Student: An arginine on one of the target's helices stands out, a positive charge beside a largely hydrophobic patch. The target is a nonstructural protein from Microviridae sp., or possibly one domain of it, and the binder is a nanobody.

Target sequence: MIFKIFSVYDQKAECYLPPFYLPNRNVAVRTFQDSVNNPSHAFNHHPGDYVLVELGEFDDNSASFDIYPALKSLGTAFEYITKEGQPHESQ

Starting nanobody: DVQLVESGGGLVQAGGSLRVSCAASGRTFSIVFMGWFRQAPGKEREFVAAIFWSDGGTYYADSVKGRFTISRDSAKNTVYLQMNSLKPEDTAVYYCAALDFSSDPVTGFVSFQTYWGQGTQVTVSS

A model of the two together, with the target as the first chain:
Amino acid sequence: MIFKIFSVYDQKAECYLPPFYLPNRNVAVRTFQDSVNNPSHAFNHHPGDYVLVELGEFDDNSASFDIYPALKSLGTAFEYITKEGQPHESQ
Amino acid sequence: DVQLVESGGGLVQAGGSLRVSCAASGRTFSIVFMGWFRQAPGKEREFVAAIFWSDGGTYYADSVKGRFTISRDSAKNTVYLQMNSLKPEDTAVYYCAALDFSSDPVTGFVSFQTYWGQGTQVTVSS
Repeated sequence: MIFKIFSVYDQKAECYLPPFYLPNRNVAVRTFQDSVNNPSHAFNHHPGDYVLVELGEFDDNSASFDIYPALKSLGTAFEYITKEGQPHESQ
Repeated sequence: DVQLVESGGGLVQAGGSLRVSCAASGRTFSIVFMGWFRQAPGKEREFVAAIFWSDGGTYYADSVKGRFTISRDSAKNTVYLQMNSLKPEDTAVYYCAALDFSSDPVTGFVSFQTYWGQGTQVTVSS
């Protein structure tokens, strides 16, 4: 199977998380979005600090990596916050 | 850790239906999605379907779209794969997977972990 390789850049720490592998970009974007909208997750607390990136592909049949010449930014955690679901009340 | 237990595999005739299930136990509160992969003998593993825990959003491989339905019972931490209009090409070991994308609220350390079941055999005879 060909997996897509992703990471998250922590802009404040200036480092990338260990890479992770998912079947496609849509699943990865949704995984990131769910983590961003989880109040218990670090991405929710400082969403401007985290950038989802796509690095390349991994073939689990041959153990081959095909890394992009330049990583592809899929956006900051801030772009994935569900604003309509935020709790609020008129005070 | 998360433990996954699959059930419901078996032998079915082409055009038939089968439902497999996967129950998650252990540290399940940070699971983002659960899903199914399959591998036929001598073939590469392939993605089948995923369901997201937050809102029940679903994703399917093109080869099963319209024939397979993934669903969940969040109270039981269980996912189901309803397989209709089965073909001999659907013969495979079906693996349950769960994705944990957790963070430590004190340190901010983030971890990504995929958990796999042992698989359940689905055989579609002509």

With both chains numbered sequentially, rather than by an antibody scheme, that arginine is the target's Arg30. How does the nanobody sit around it?

Tutor: Its CDR2 loop meets the helix carrying Arg30, Thr31 and Asp34, with CDR1 alongside. CDR3 covers the target's Leu17, Phe20, Leu22 and Phe43, while framework residues lie against Met1 and Pro23. All structures here are computed, and each effect comes from comparing how a prediction model rates the interfaces, with nothing measured. The parent is always the best design so far.

Student: What does Asp55Ser do in the nanobody's CDR2?

Tutor: Predicted affinity is lower. Asp55 forms a salt bridge with the target's Arg30, and the serine design has no reliable pose. Serine can hydrogen bond but is neutral, so the lost charge pairing is a likely cause.

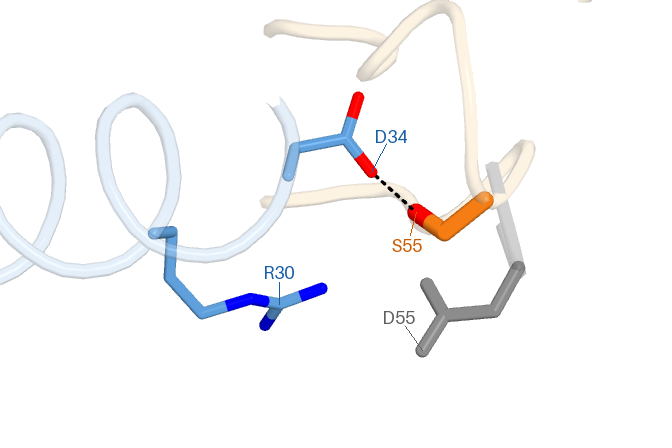
Asp55Ser near the target's Arg30 and Asp34, with the old side chain in gray, the new one in orange and target residues in blue. In every panel, a dashed line is a polar contact in that particular model; the text counts only contacts that most of the models share.

Student: And Asp55Glu, which keeps the charge?

Tutor: Predicted affinity is far lower, and the model cannot place the binder with confidence. Charge alone is evidently not enough. Glutamate is one carbon longer, which may put its carboxylate in the wrong place for Arg30.

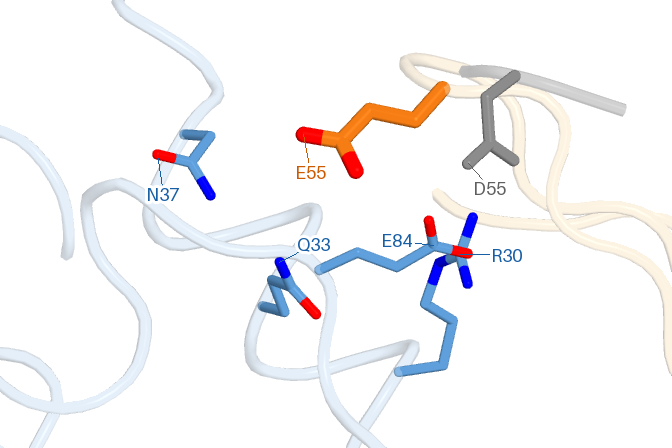
Asp55Glu with the target's Arg30, Gln33, Asn37 and Glu84.

Student: What about a large aromatic, Asp55Trp?

Tutor: That also gives much lower predicted affinity. Tryptophan can stack against arginine in principle, but no trustworthy pose emerges. It removes the salt bridge and adds bulk where a short side chain sat.

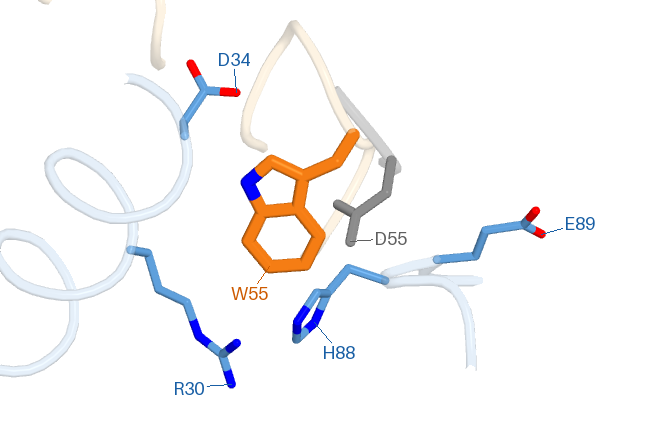
Asp55Trp with the target's Arg30, Asp34, His88 and Glu89.

Student: How does Val110Tyr fare, over in CDR3?

Tutor: Predicted affinity is about the same, so the parent stays. Valine touches the target's Leu17, His41 and Phe43, whereas tyrosine keeps only Leu17. Elsewhere the binder's Pro105 gains contact with the target's His45, so gains and losses may cancel.

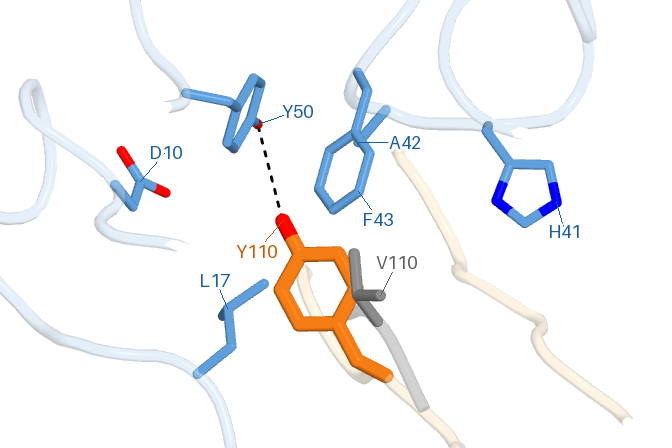
Val110Tyr with target residues including Leu17, His41, Ala42 and Phe43.

Student: What happens with Asp55Gly?

Tutor: It leaves predicted affinity far lower, with the binding pose uncertain. Glycine offers Arg30 no side chain and may loosen the loop. Taken together, the substitutions suggest that this position needs both aspartate's charge and its short reach.

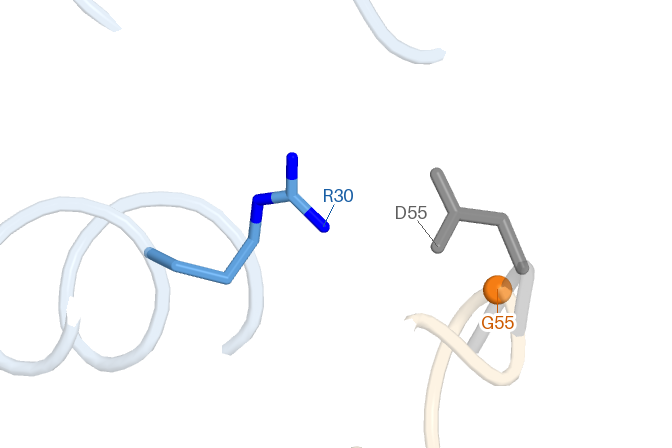
Asp55Gly beside the target's Arg30.

Student: And Val110His?

Tutor: Predicted affinity is higher, and this becomes the parent. Histidine keeps the target's Leu17 and exchanges His41 and Phe43 for Ala42. The binder's Ser111 now meets Pro18 and its Phe112 reaches Phe43, although its Asp55 comes near the like charge of the target's Asp34. A compact, polar ring may suit this edge of the patch and let neighboring residues settle.

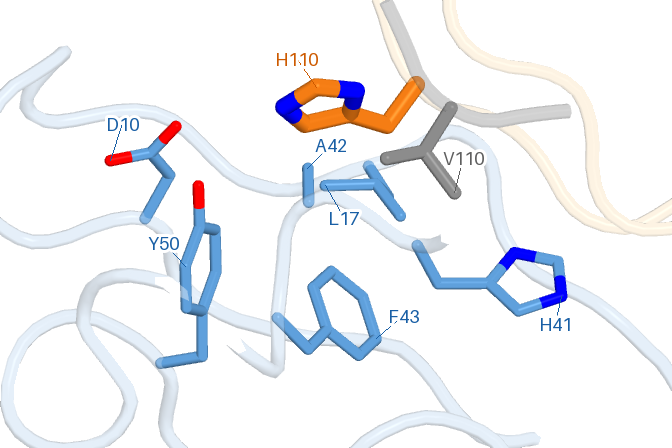
Val110His with target residues including Leu17, His41, Ala42 and Phe43.

Student: What does Thr114Met do, further along CDR3?

Tutor: It makes no real difference to predicted affinity and is not kept. Threonine only grazes the target's Tyr21. The longer methionine brushes Leu22 as well, but probably buries too little surface to matter.

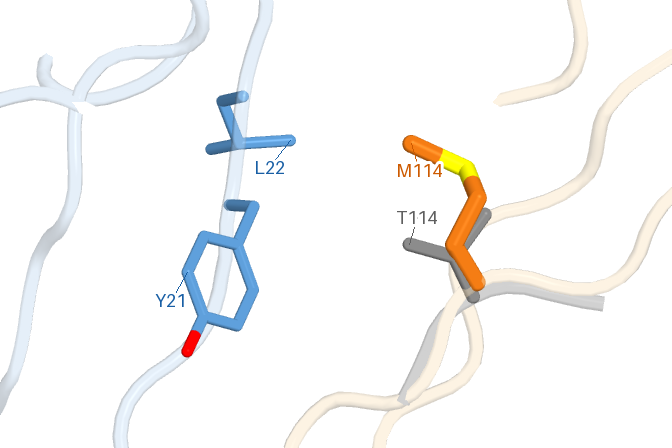
Thr114Met beside the target's Tyr21 and Leu22.

Student: How about Phe112Arg in the same loop?

Tutor: Here predicted affinity is lower. The parent's phenylalanine nestles among the target's Leu17, Phe20, Thr31 and Phe43, while arginine meets only Pro18 and Phe20. The pose shifts: the binder's Leu99 leaves Leu22 and Thr31, though its Phe101 gains Phe20, Thr31 and Ser35. A flexible, charged side chain seems a poor match for this greasy surface.

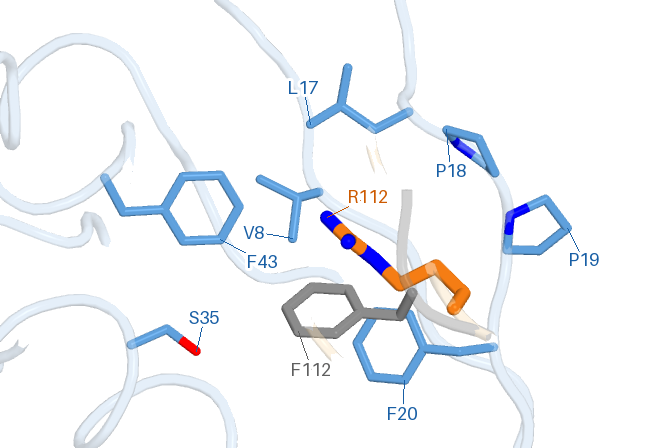
Phe112Arg with target residues including Leu17, Pro18, Phe20 and Phe43.

Student: What comes of His110Thr?

Tutor: Predicted affinity is lower than the parent's, so histidine stays. Threonine holds on to the target's Leu17 but loses Ala42. Other contacts rearrange, with the binder's Leu99 losing Leu22 and its Ser54 gaining a hydrogen bond to Arg30. Neither threonine nor tyrosine reproduces histidine's benefit, which suggests that shape matters beyond simply having a polar group.

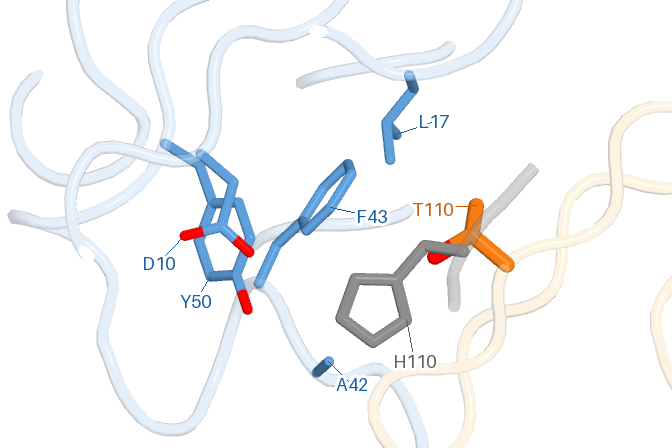
His110Thr with target residues including Leu17, Ala42 and Phe43.

Student: And Phe112Tyr, which adds just a hydroxyl?

Tutor: The result is lower predicted affinity. Tyrosine keeps the target's Phe20 and hydrogen bonds to the backbone of Tyr21, but gives up Leu17, Thr31 and Phe43. As with arginine, the binder's Leu99 loses Leu22 and Thr31 while Phe101 gains contacts. In this parent, the hydrogen bond apparently does not repay the lost packing.

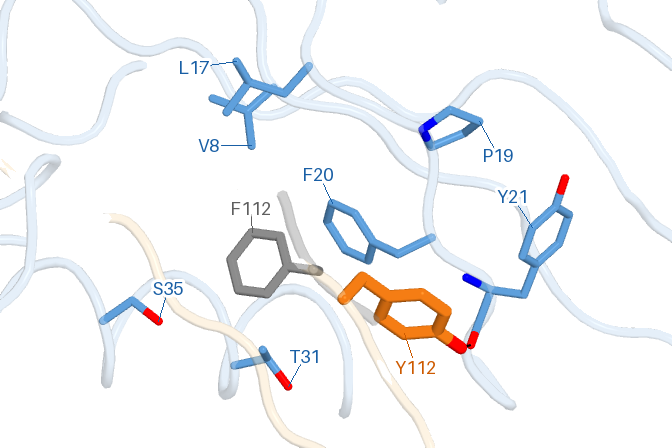
Phe112Tyr with target residues including Leu17, Phe20, Tyr21 and Thr31.

Student: What about Phe52Ala/Leu99Trp/Phe109Leu, spanning CDR2 and CDR3?

Tutor: Predicted affinity is far lower, and no dependable pose remains. In the parent, Phe52 rests on the target's Arg30, Thr31 and Asp34, Leu99 on Leu22 and Thr31, and Phe109 on Pro18. Alanine could leave a gap and tryptophan could crowd its neighbors, but this design cannot separate the mutations.

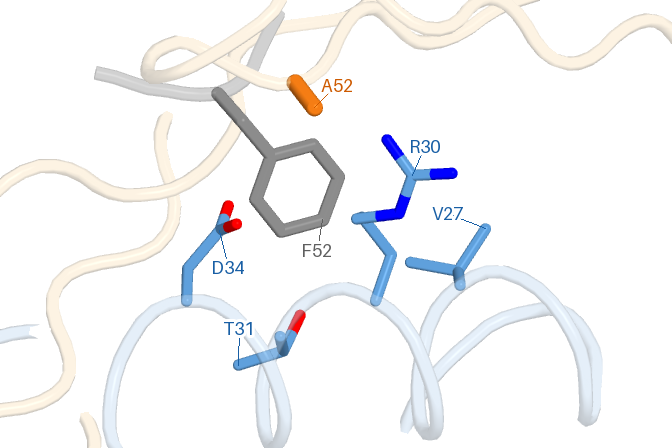
Phe52Ala with the target's Val27, Arg30, Thr31 and Asp34.

Student: What does Phe52Leu do alone?

Tutor: It too has far lower predicted affinity, with no convincing placement of the binder. Leucine is hydrophobic but lacks the broad, flat face that phenylalanine lays over Arg30 and Thr31. The ring itself seems important, and its loss might be enough to explain the previous design.

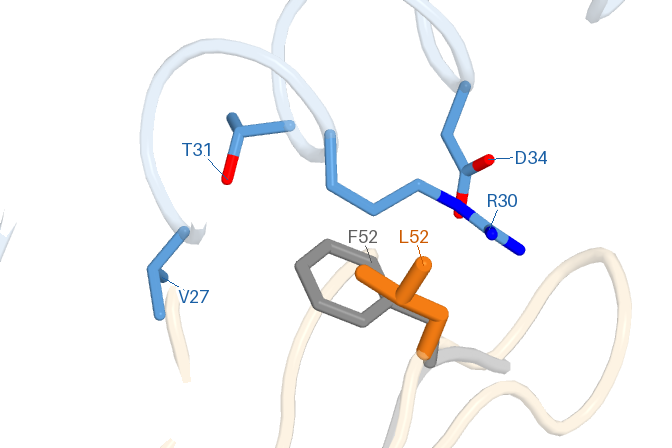
Phe52Leu, laid onto the parent's pose, with the target's Val27, Arg30, Thr31 and Asp34.

Student: How does Val32Tyr/Phe101Tyr/Phe109Ile come out?

Tutor: Predicted affinity is essentially unchanged, and none of these is kept. In CDR1, Tyr32 touches the target's Asp34 and Ser35, where valine touched Thr31. In CDR3, Tyr101 retains His41 but loses Phe43, and Ile109 meets Pro18 just as phenylalanine did. The combination is tolerated, though individual effects could be offsetting each other.

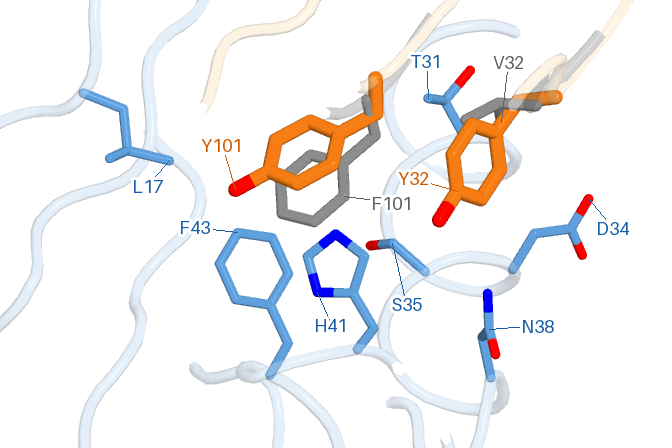
Val32Tyr and Phe101Tyr with target residues including Thr31, Asp34, Ser35, His41 and Phe43.

Student: And Leu99Phe, in CDR3?

Tutor: Predicted affinity is higher, making this the new parent. Phenylalanine keeps leucine's contacts with the target's Leu22 and Thr31 and extends to Phe20, plausibly filling the hydrophobic patch more completely. The binder's Phe101 also gains Phe20, Thr31 and Ser35, and its Asp55 is no longer close to the target's Asp34. Those shifts accompany the weaker position 112 designs too, so the new ring is the likelier explanation.

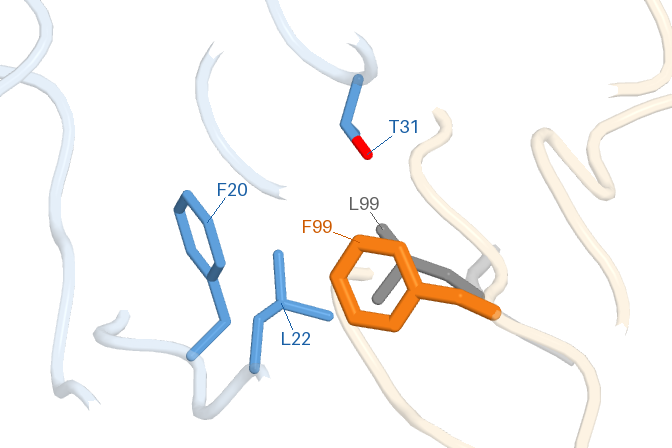
Leu99Phe with the target's Phe20, Leu22 and Thr31.

Student: What does Ser111Met/Phe112Tyr/Thr114Met do?

Tutor: This design has higher predicted affinity, and all three mutations carry forward. Met111, like the serine, has no lasting contact with the target. Tyr112 keeps Pro18 and Phe20 but loses Leu17, and Met114 skims Tyr21 and Leu22. Elsewhere, the binder's framework Arg45 gains a salt bridge with the target's Asp60, Ser103 a backbone hydrogen bond to His41, and His110 a contact with Pro18.

The mutated residues' own contacts do not explain the gain. Before Phe99 was present, Phe112Tyr alone was unfavorable and Thr114Met neutral, and Ser111Met never appears alone, so the credit belongs to the combination in this parent.

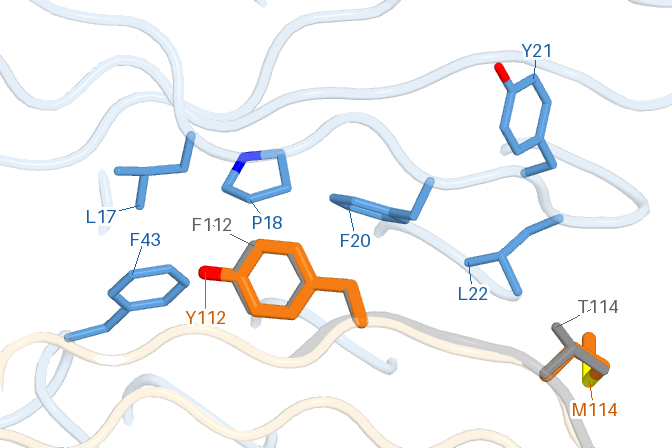
Phe112Tyr and Thr114Met with target residues including Pro18, Phe20, Tyr21 and Leu22.

Student: What about Tyr112Ile?

Tutor: Predicted affinity is lower, so tyrosine stays. Isoleucine still touches the target's Phe20 but trades Pro18 for Leu17. Aromatic rings often stack well on proline, and a branched side chain may cover this surface less effectively.

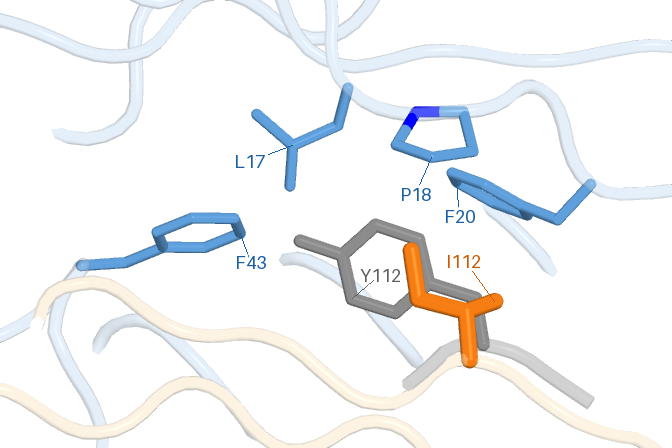
Tyr112Ile with the target's Leu17, Pro18, Phe20 and Phe43.

Student: Which design is best overall?

Tutor: The one carrying Leu99Phe/Val110His/Ser111Met/Phe112Tyr/Thr114Met, all in CDR3. Its predicted affinity is far higher than the starting nanobody's, and its interface is modelled with confidence.

Final nanobody: DVQLVESGGGLVQAGGSLRVSCAASGRTFSIVFMGWFRQAPGKEREFVAAIFWSDGGTYYADSVKGRFTISRDSAKNTVYLQMNSLKPEDTAVYYCAAFDFSSDPVTGFHMYQMYWGQGTQVTVSS

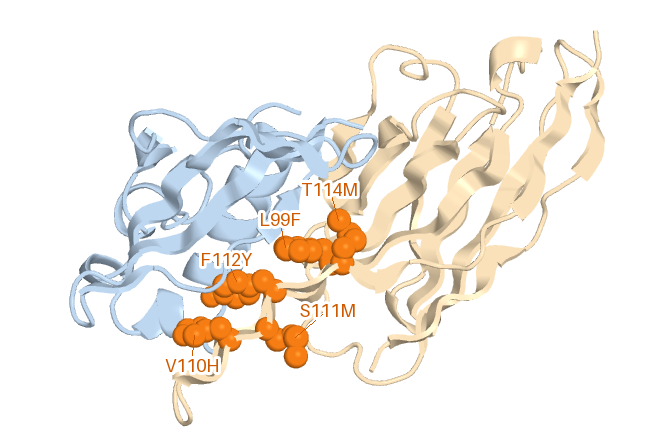
The whole final complex, with the target in pale blue, the binder in pale orange and side chains that differ from the start as orange spheres.

Student: So what does this target want from a binder?

Tutor: At the helix around the target's Arg30, the predictions favor a short acid at binder position 55 and an aromatic ring at 52. The binder's Ser54 and Tyr59 support them with hydrogen bonding and packing.

Over the target's Phe20, Leu22, Thr31 and Phe43, they favor aromatic coverage from the binder's Phe99 and Phe101. Position 112 does best with a ring against Pro18 and Phe20, with the choice of phenylalanine or tyrosine apparently depending on its neighbors. Histidine is the preferred residue among those tried at 110, beside Leu17.

Around this core, the binder's Ser103 makes backbone hydrogen bonds with the target's His41 and Ala42, its Phe37 and Phe47 rest on Pro23, and its Arg45 pairs with Asp60, though none of these is varied. The predictions argue against replacing Asp55, even with glutamate, removing the ring at 52, putting threonine at 110, or putting arginine or isoleucine at 112.